How does a small antibody domain grip a surface that mixes charge with grease? The target is tail tubular protein A, a bacterial entry. Its site combines positively charged K47, R49 and R163 with the hydrophobic side chains of F83, L84, Y93 and I95, so a partner must accommodate both without stranding polar groups. Every structure and binding effect here is computed, and none has been measured.

The target sequence: MATKIDLVSAALVLIGDTPINSLIGNSRAQQVANALYDSIVKNELTKHRWGFARAKAQLALTTEVPVDQEWQSIYQLPADILFLIKLYPSVNYQIYGNKVYTNNTGPLYCDYIYDVPEANWPFYFSKMIEYALAKDFATSIRDSSASRVEMSAEYVNASRMARYTDSQQYPITPITSNPFVNVRY

The starting binder, a nanobody: QVQLVESGGGLVQAGGSLRLSCAASGFTSQPIRMGWYRQAPGKEREFVAAIAWISGITYYADSVKGRFTISRDNAKNTVYLQMNSLKPEDTAVYYCAVDLELGDLDEEDFDYWGQGTQVTVSS

The two are predicted to dock like this:
């Protein structure tokens, strides 16, 4: 079970720096971690269709009336949504803020990617995040191009293994597809 | 039918700026991400920048980070790429791409692609 401090400390150790036990403080490491952590994590959660981060929900129909009468109904998206994958049934819609405007009047369901807390990350994702942090910390804390190159190579390897492992645990379609590498246009 | 129309390419001197745009139409569902790839002569197509439609999260290749800015206009289904401090190595055909199902940026997993617009940076 990972925490933000554990991930930051692991990344610091990877670049030869000292682990921390708190993000409260004014050290260079604390300042850089507080500035970069959230953006790096959000980017990594949304760079790939992580099976561990997928969820399905029925959207709550609101009582709001659409402003321009182009749409009949307004549904509420989940508060922790990062990406909407698909609506069921398949309908025309527009998203404004955290709400879905559509002409559907019955039950509406979504398939989506959500902001998974660190405590719920599988080990392969946490490990990848350690390297993602380390490659940016190598420049921002250590000003070391050599450490950044090394950590970037480790990140690429960890990312490939994480995507592979995730696809084994959360297949997108049964038995007949490999969504990881062979999706083509 | 999905259509992507790029514009804003051209010839510019090194250190200059250009703004690319890509208007998308014909979707039955809102895109997940829109972005830009580029291909220089004799080289493989590479990722440049992308933006997530709902969350606004932006993604940049290391080679353009700090110089290029991606933005979007949700009402027009249009993305923009502001390219500043252009270098001769930025010379390429720039392709707009749309991702309707979340794919990997580095694997060219985008669902639809534009025809491209030429950007040429002279020294």
């Amino acid at each position: 079970m990972a925490t933000k401090i554990d991930l930051v400390s692991a990344a610091l150790v990877l670049i030869g720096d000292t682990p921390i036990n708190s993000l409260i403080g004014n050290s260079r490491a604390q300042q850089v971690a507080n500035a970069l952590y959230d953006s790096i994590v959000k980017n990594e959660l949304t760079k790939h269709r992580w099976g561990f981060a997928r969820a399905k929900a029925q959207l709550a129909l609101t009582t709001e009336v659409p402003v321009d009468q182009e749409w009949q109904s307004i549904y509420q998206l989940p508060a922790d949504i990062l990406f909407l994958i698909k609506l069921y049934p398949s309908v025309n819609y527009q998203i404004y803020g955290n709400k879905v405007y559509t002409n559907n009047t019955g039950p509406l369901y979504c398939d989506y990617i959500y902001d998974v807390p660190e405590a719920n990350w599988p080990f392969y994702f946490s490990k990848m995040i350690e390297y993602a942090l380390a490659k940016d910390f190598a420049t921002s804390i250590r000003d070391s191009s050599a450490s950044r190159v090394e950590m970037s190579a480790e990140y690429v390897n960890a990312s490939r293994m994480a995507r592979y492992t995730d696809s084994q645990q959360y297949p997108i379609t049964p038995i007949t597809s490999n969504p990881f590498v062979n999706v083509r246009y | 039918q999905v259509q992507l129309v790029e514009s804003g390419g051209g010839l510019v001197q090194a250190g200059g700026s250009l703004r690319l745009s890509c208007a998308a139409s014909g979707f039955t569902s809102q895109p997940i991400r829109m972005g830009w790839y580029r291909q220089a002569p004799g080289k493989e197509r590479e990722f440049v920048a992308a933006i997530a439609w709902i969350s606004g999260i932006t993604y940049y290749a290391d080679s353009v980070k700090g110089r290029f800015t991606i933005s979007r206009d949700n009402a027009k289904n249009t993305v923009y790429l502001q390219m500043n401090s252009l270098k001769p190595e930025d010379t390429a055909v720039y392709y707009c791409a749309v991702d309707l199902e979340l794919g990997d940026l580095d694997e060219e997993d985008f669902d639809y692609w534009g025809q491209g617009t030429q950007v040429t940076v002279s020294s």

Residues are numbered sequentially along each chain, without antibody conventions. Each round edits the parent, the best binder so far, whose binding loops are CDR1, CDR2 and CDR3.

## Round 1: R33Y

R33 in CDR1 hydrogen-bonds to the target's T46 backbone and rests against its F83. What does R33Y do? The variant is predicted to bind worse, and the parent stays. No reliable pose emerges; perhaps a rigid ring cannot reproduce arginine's flexible reach to that backbone.

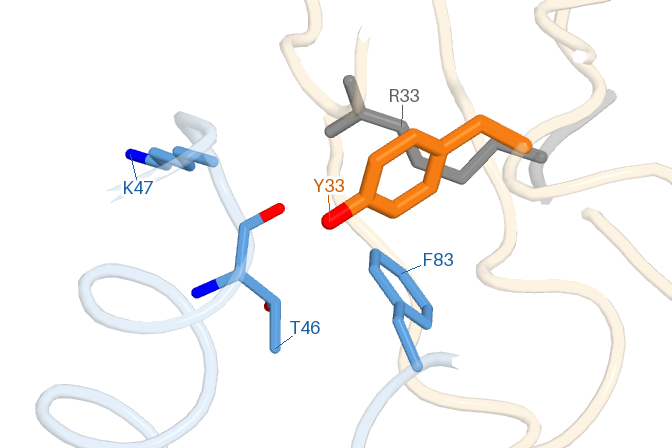
R33Y laid onto the parent's pose near T46, K47 and F83, with the old side chain gray, the new orange and target residues blue. In every panel, a dashed line is a polar contact in that particular model; a bond that most other predictions lack is treated as absent in the text.

## Round 2: I32Q and I57P

I32 in CDR1 touches the target's F83, and I57 in CDR2 its K42. What follows from I32Q with I57P? Predicted binding is about the same, so neither is kept. Both contacts survive, while the binder's Q32 and S55 gain hydrogen bonds to the target backbone at L84 and L82, respectively. These may only repay the cost of displacing water.

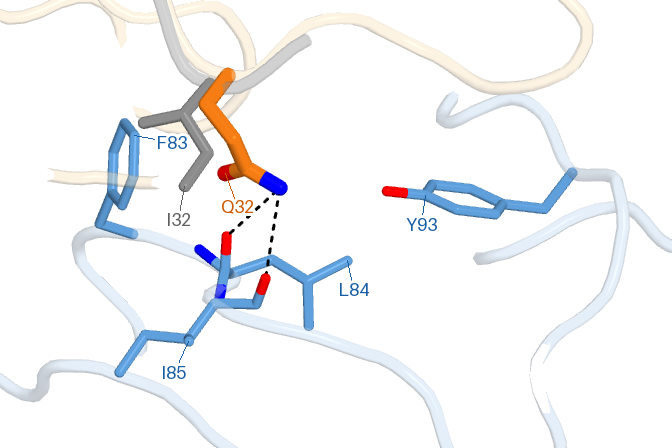
I32Q beside the target's F83, L84 and Y93.

## Round 3: L102G and G103H

In CDR3, L102 lies against the target's T46, H48, R49 and F83, while G103 grazes its K47 and H48. What if L102G and G103H arrive together? The modelled interface improves greatly, and this becomes the parent. G102 hydrogen-bonds through its backbone to the target's R49 and I85; H103 only brushes R49. Elsewhere, the binder's D62 pairs with the target's K135. Glycine may let the loop settle closer, though neither edit is tested alone.

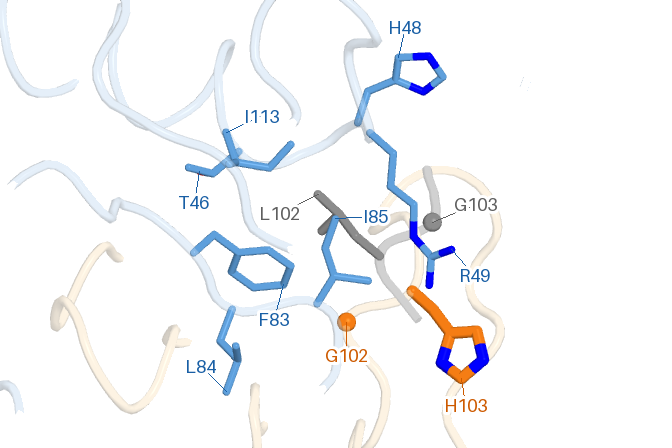
L102G and G103H near the target's R49, F83 and I85.

## Round 4: S29N and D104Y

S29 in CDR1 hydrogen-bonds to the target backbone at V91 and Y93, and D104 in CDR3 to the target's H48 and R49 backbone. How do S29N and D104Y fare? The design is predicted to bind much worse and is dropped. It has no dependable pose; either larger side chain could disrupt a close polar fit.

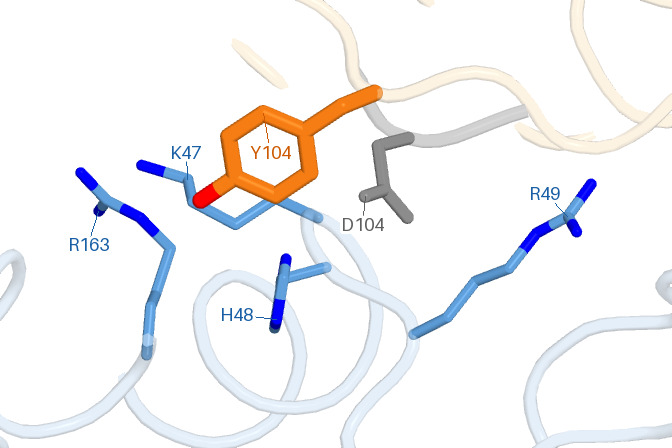
D104Y laid onto the parent's pose near the target's H48 and R49.

## Round 5: I57P and G102L

I57 now touches the target's K42 and L82, and G102 bonds to its R49 and I85. What about I57P with G102L? The modelled interface deteriorates sharply, leaving the parent in place. The pose is uncertain. Since proline was tolerated in round 2, the returning leucine is the likelier culprit.

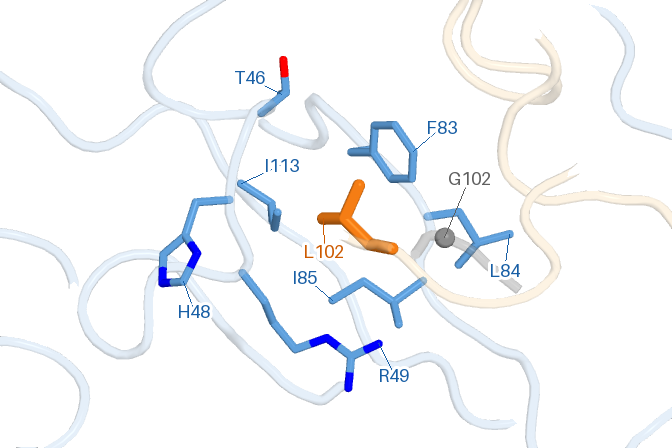
G102L near the target's R49, F83 and I85.

## Round 6: S29L and H103Y

S29 bonds to the target's V91 and Y93, whereas H103 hardly meets its R49. What happens with S29L and H103Y? This pair is predicted to bind far worse and is discarded. No convincing pose appears. Both replacements of S29 remove its small hydroxyl side chain, a possible common cause, but each has a companion edit.

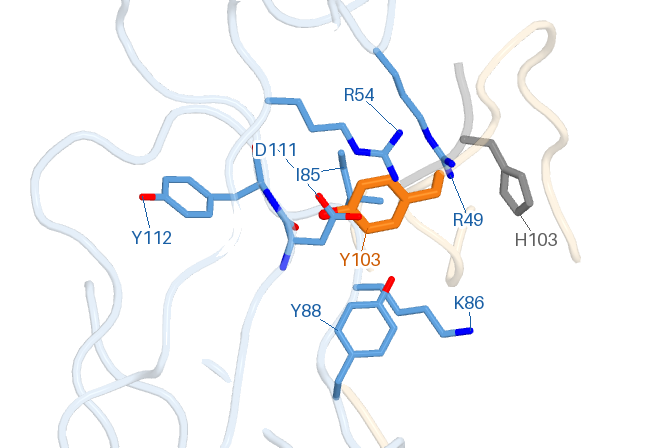
H103Y laid onto the parent's pose near the target's R49 and K86.

## Round 7: I32Q

I32 now contacts the target's F83 and L84. What does I32Q do alone? The modelled interface is essentially no better or worse, and the parent stands. Q32 keeps both contacts, although the binder's G102 loses its bond to the target's I85. Glutamine's carbon stem apparently substitutes adequately for isoleucine.

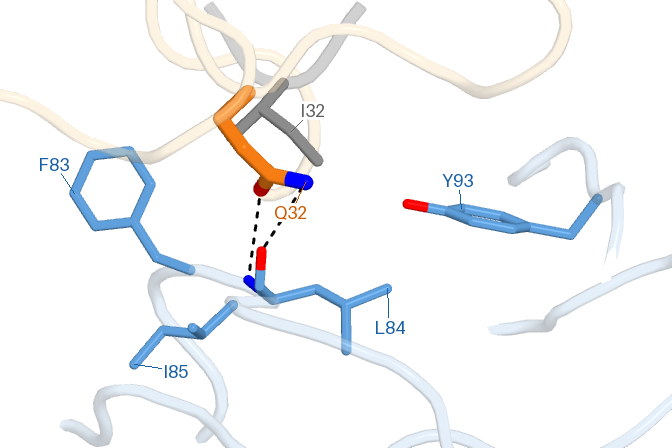
I32Q next to the target's F83 and L84.

## Round 8: E101K

E101 in CDR3 forms a salt bridge with the target's K86 and a backbone hydrogen bond to its R49. What does reversing the charge with E101K bring? The binder is predicted to bind much worse, so glutamate stays. No pose is trustworthy, plausibly because lysine faces repulsion from both positive neighbours.

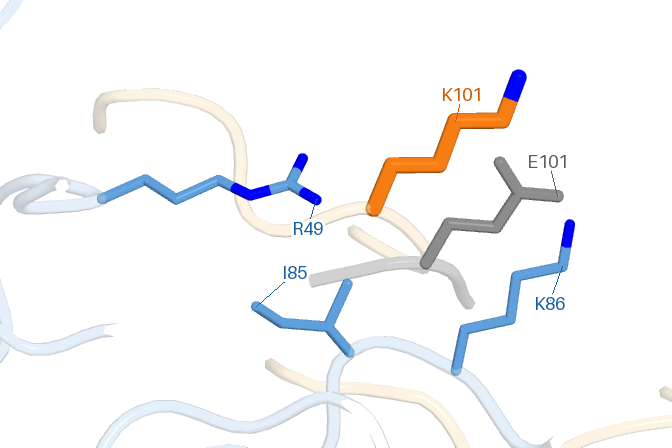
E101K near the target's R49, I85 and K86.

## Round 9: L100F and G102V

L100 in CDR3 has no lasting target contact, while G102 bonds to the target's R49 and I85. Where do L100F and G102V lead? The modelled interface deteriorates badly, and both are set aside. Without a settled pose, we can only suspect that branched valine hinders the backbone's approach; phenylalanine may also interfere.

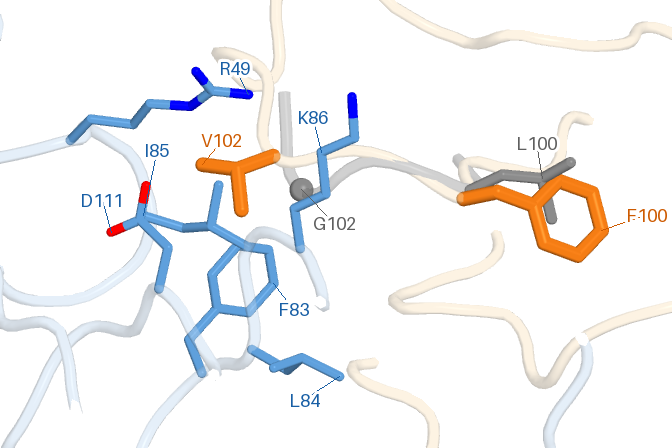
G102V and L100F laid onto the parent's pose near the target's R49, F83 and I85.

## Round 10: I32Q and S55G

I32 touches the target's F83 and L84, and S55 in CDR2 hydrogen-bonds to its L82 backbone. What comes of I32Q with S55G? The design is predicted to bind better and becomes the parent. Q32 adds a hydrogen bond to the target's Y93, while G55 makes no steady contact and G102 loses its bond to the target's I85. Because I32Q alone was neutral, the gain seems to need glycine, which may relax CDR2, alone or together with glutamine.

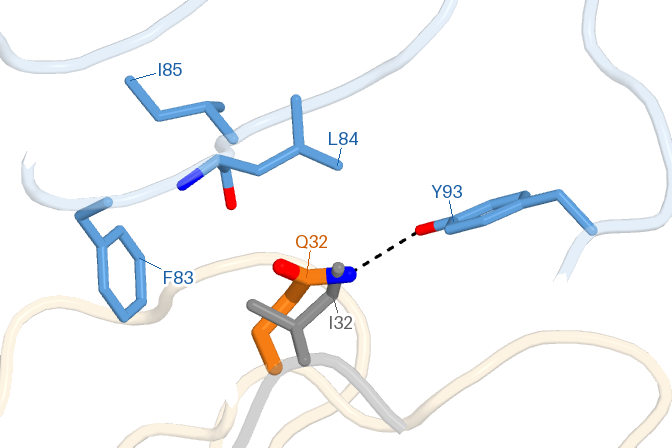
I32Q among the target's F83, L84 and Y93.

## Round 11: G102Y

G102 retains its backbone bond to the target's R49. What does G102Y offer? The modelled interface deteriorates steeply, so glycine remains. Yet Y102 bonds to the target backbone at L45, T46 and H48 and contacts its F83 and I113. Meanwhile, the binder's L105 loses a backbone bond to the target's K47. The ring may displace the loop, at a cost its new contacts cannot cover.

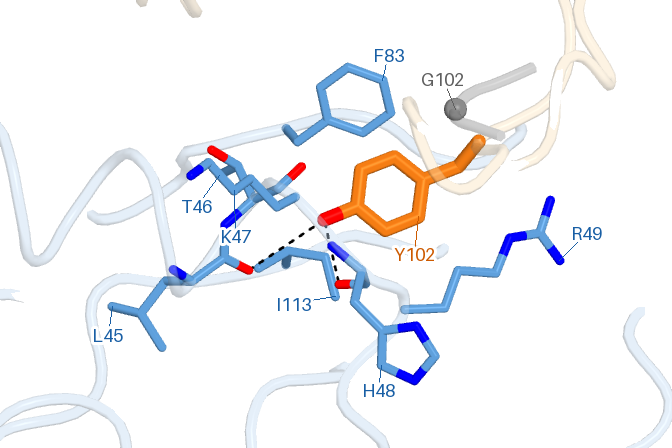
G102Y among the target's T46, H48, F83 and I113.

## Round 12: T58S and Y59D

In CDR2, the T58 backbone bonds to the target's N43, and Y59 covers its N43, T46 and K47, hydrogen-bonding to T46. How about T58S with Y59D? The variant is predicted to bind far worse and is not kept. Its placement is unresolved. Losing the broad aromatic ring seems the likelier cause, though the edits are not separated.

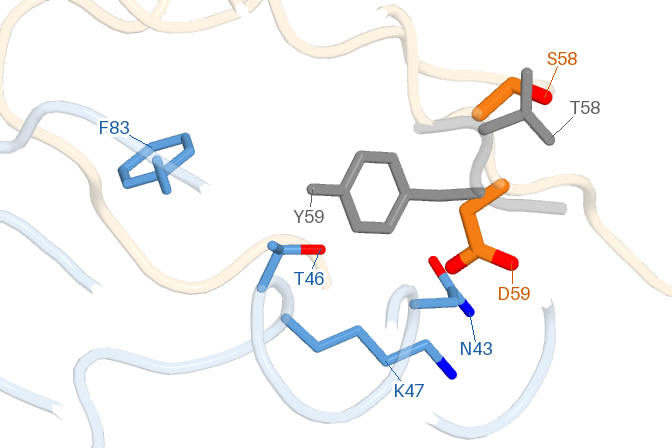
Y59D and T58S beside the target's N43, T46 and K47.

## Round 13: D99S

D99 in CDR3 only skims the target's F83. Does D99S matter? The modelled interface deteriorates greatly, and the parent holds. S99 makes no steady contact, and hydrogen bonds elsewhere are both gained and lost. The contacts do not explain this result; aspartate might help shape the loop.

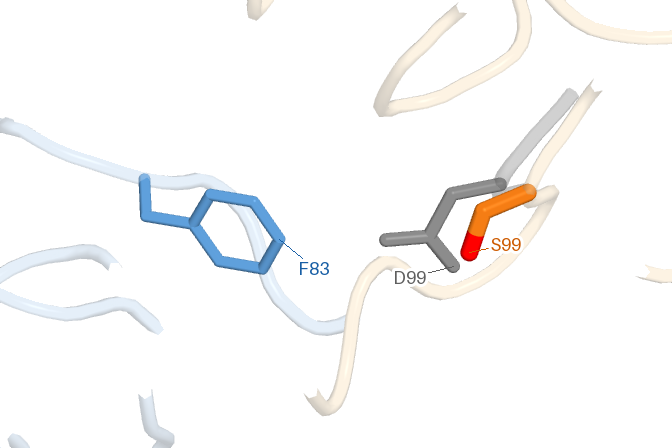
D99S near the target's F83.

## Round 14: D106L

D106 in CDR3 forms a salt bridge with the target's R163. What does D106L make of that spot? The design is predicted to bind much better and becomes the parent. L106 lies against the target's K47 and R163 and bonds backbone to backbone with K47. The binder's Q30 also gains packing against the target's Y93 and I95. Lysine and arginine have long carbon stems, and covering them may be worth more than a salt bridge competing with water.

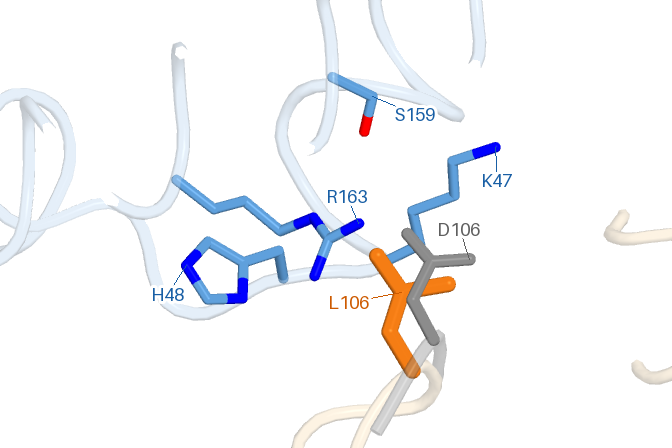
D106L by the target's K47 and R163.

## Round 15: R33L and W53V

R33 bonds to the target's T46 backbone and touches its F83; W53 in CDR2 bonds to and rests on its I95. What follows R33L with W53V? The modelled interface deteriorates markedly, and both are dropped. The new residues still touch F83 and I95, but lose the hydrogen bonds. Packing alone appears insufficient at one or both positions.

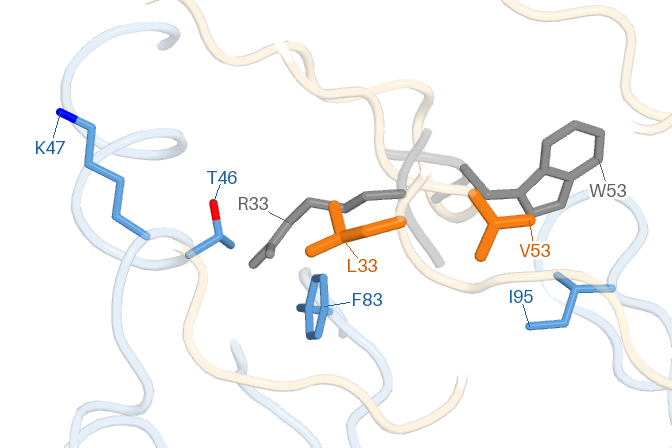
R33L and W53V near the target's T46, F83 and I95.

## Round 16: L106I

L106 contacts the target's K47 and R163, with a backbone bond to K47. Does L106I change anything? Predicted binding stays about level, and leucine is retained. I106 preserves the packing without that bond, suggesting that hydrophobic cover matters more than exact shape.

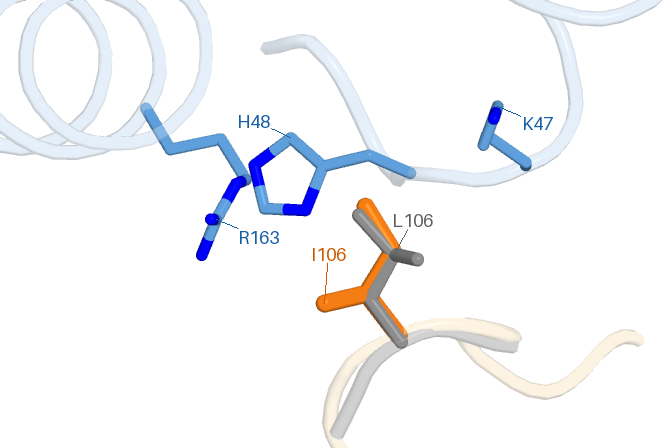
L106I by the target's K47 and R163.

## Round 17: Q30F and G102S

Q30 in CDR1 touches the target's Y93 and I95, and its backbone bonds to Y93; G102 bonds to the target's R49. What of Q30F with G102S? The pair is predicted to bind much worse, so the parent stays. Both positions keep similar contacts, but the binder's T28 and S29 lose bonds to the target's N92 and V91. Phenylalanine may shift CDR1, or even serine may hinder CDR3.

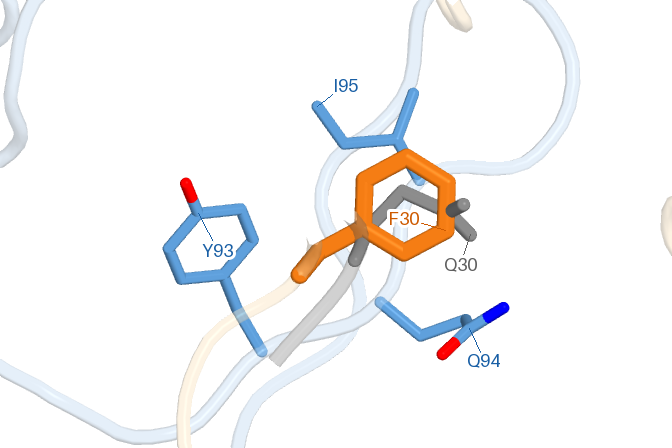
Q30F beside the target's Y93, Q94 and I95.

## What this target wants

The best design comes from round 14 and carries I32Q, S55G, L102G, G103H and D106L. It is predicted to bind far better than the start, with a confidently modelled interface.

Its sequence: QVQLVESGGGLVQAGGSLRLSCAASGFTSQPQRMGWYRQAPGKEREFVAAIAWIGGITYYADSVKGRFTISRDNAKNTVYLQMNSLKPEDTAVYYCAVDLEGHDLLEEDFDYWGQGTQVTVSS

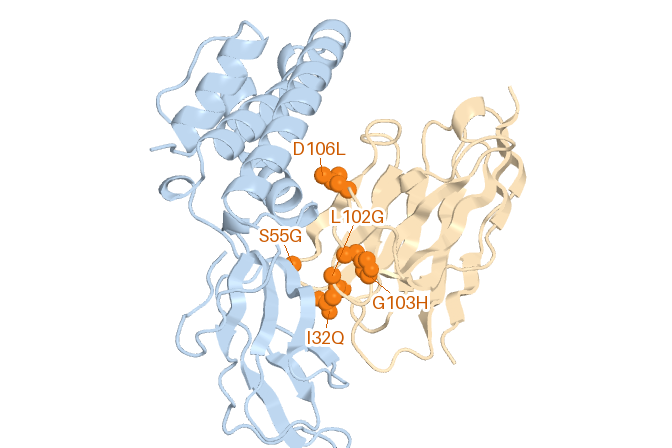
The final complex, with the target pale blue, the binder pale orange and side chains changed from the start as orange spheres.

In CDR3, the predictions favor glycine at 102, whose backbone meets the target's R49, and leucine or isoleucine at 106, covering its K47 and R163. They favor keeping acidic D99 and E101, while the binder's D104, E107 and E108 complement the target's H48, R163 and R49.

In CDR1 and CDR2, they favor R33 reaching the target's T46 backbone, and glutamine at 32 paired with glycine at 55. Less certainly, since these were edited only in pairs, they favor a small polar S29 at the target's V91 and Y93, and aromatic W53 and Y59 against its I95 and T46.

They disfavor added bulk at binder position 102, positive charge at 101, and giving up hydrogen bonds to the target backbone at 33. Extra contacts alone do not ensure better predicted binding.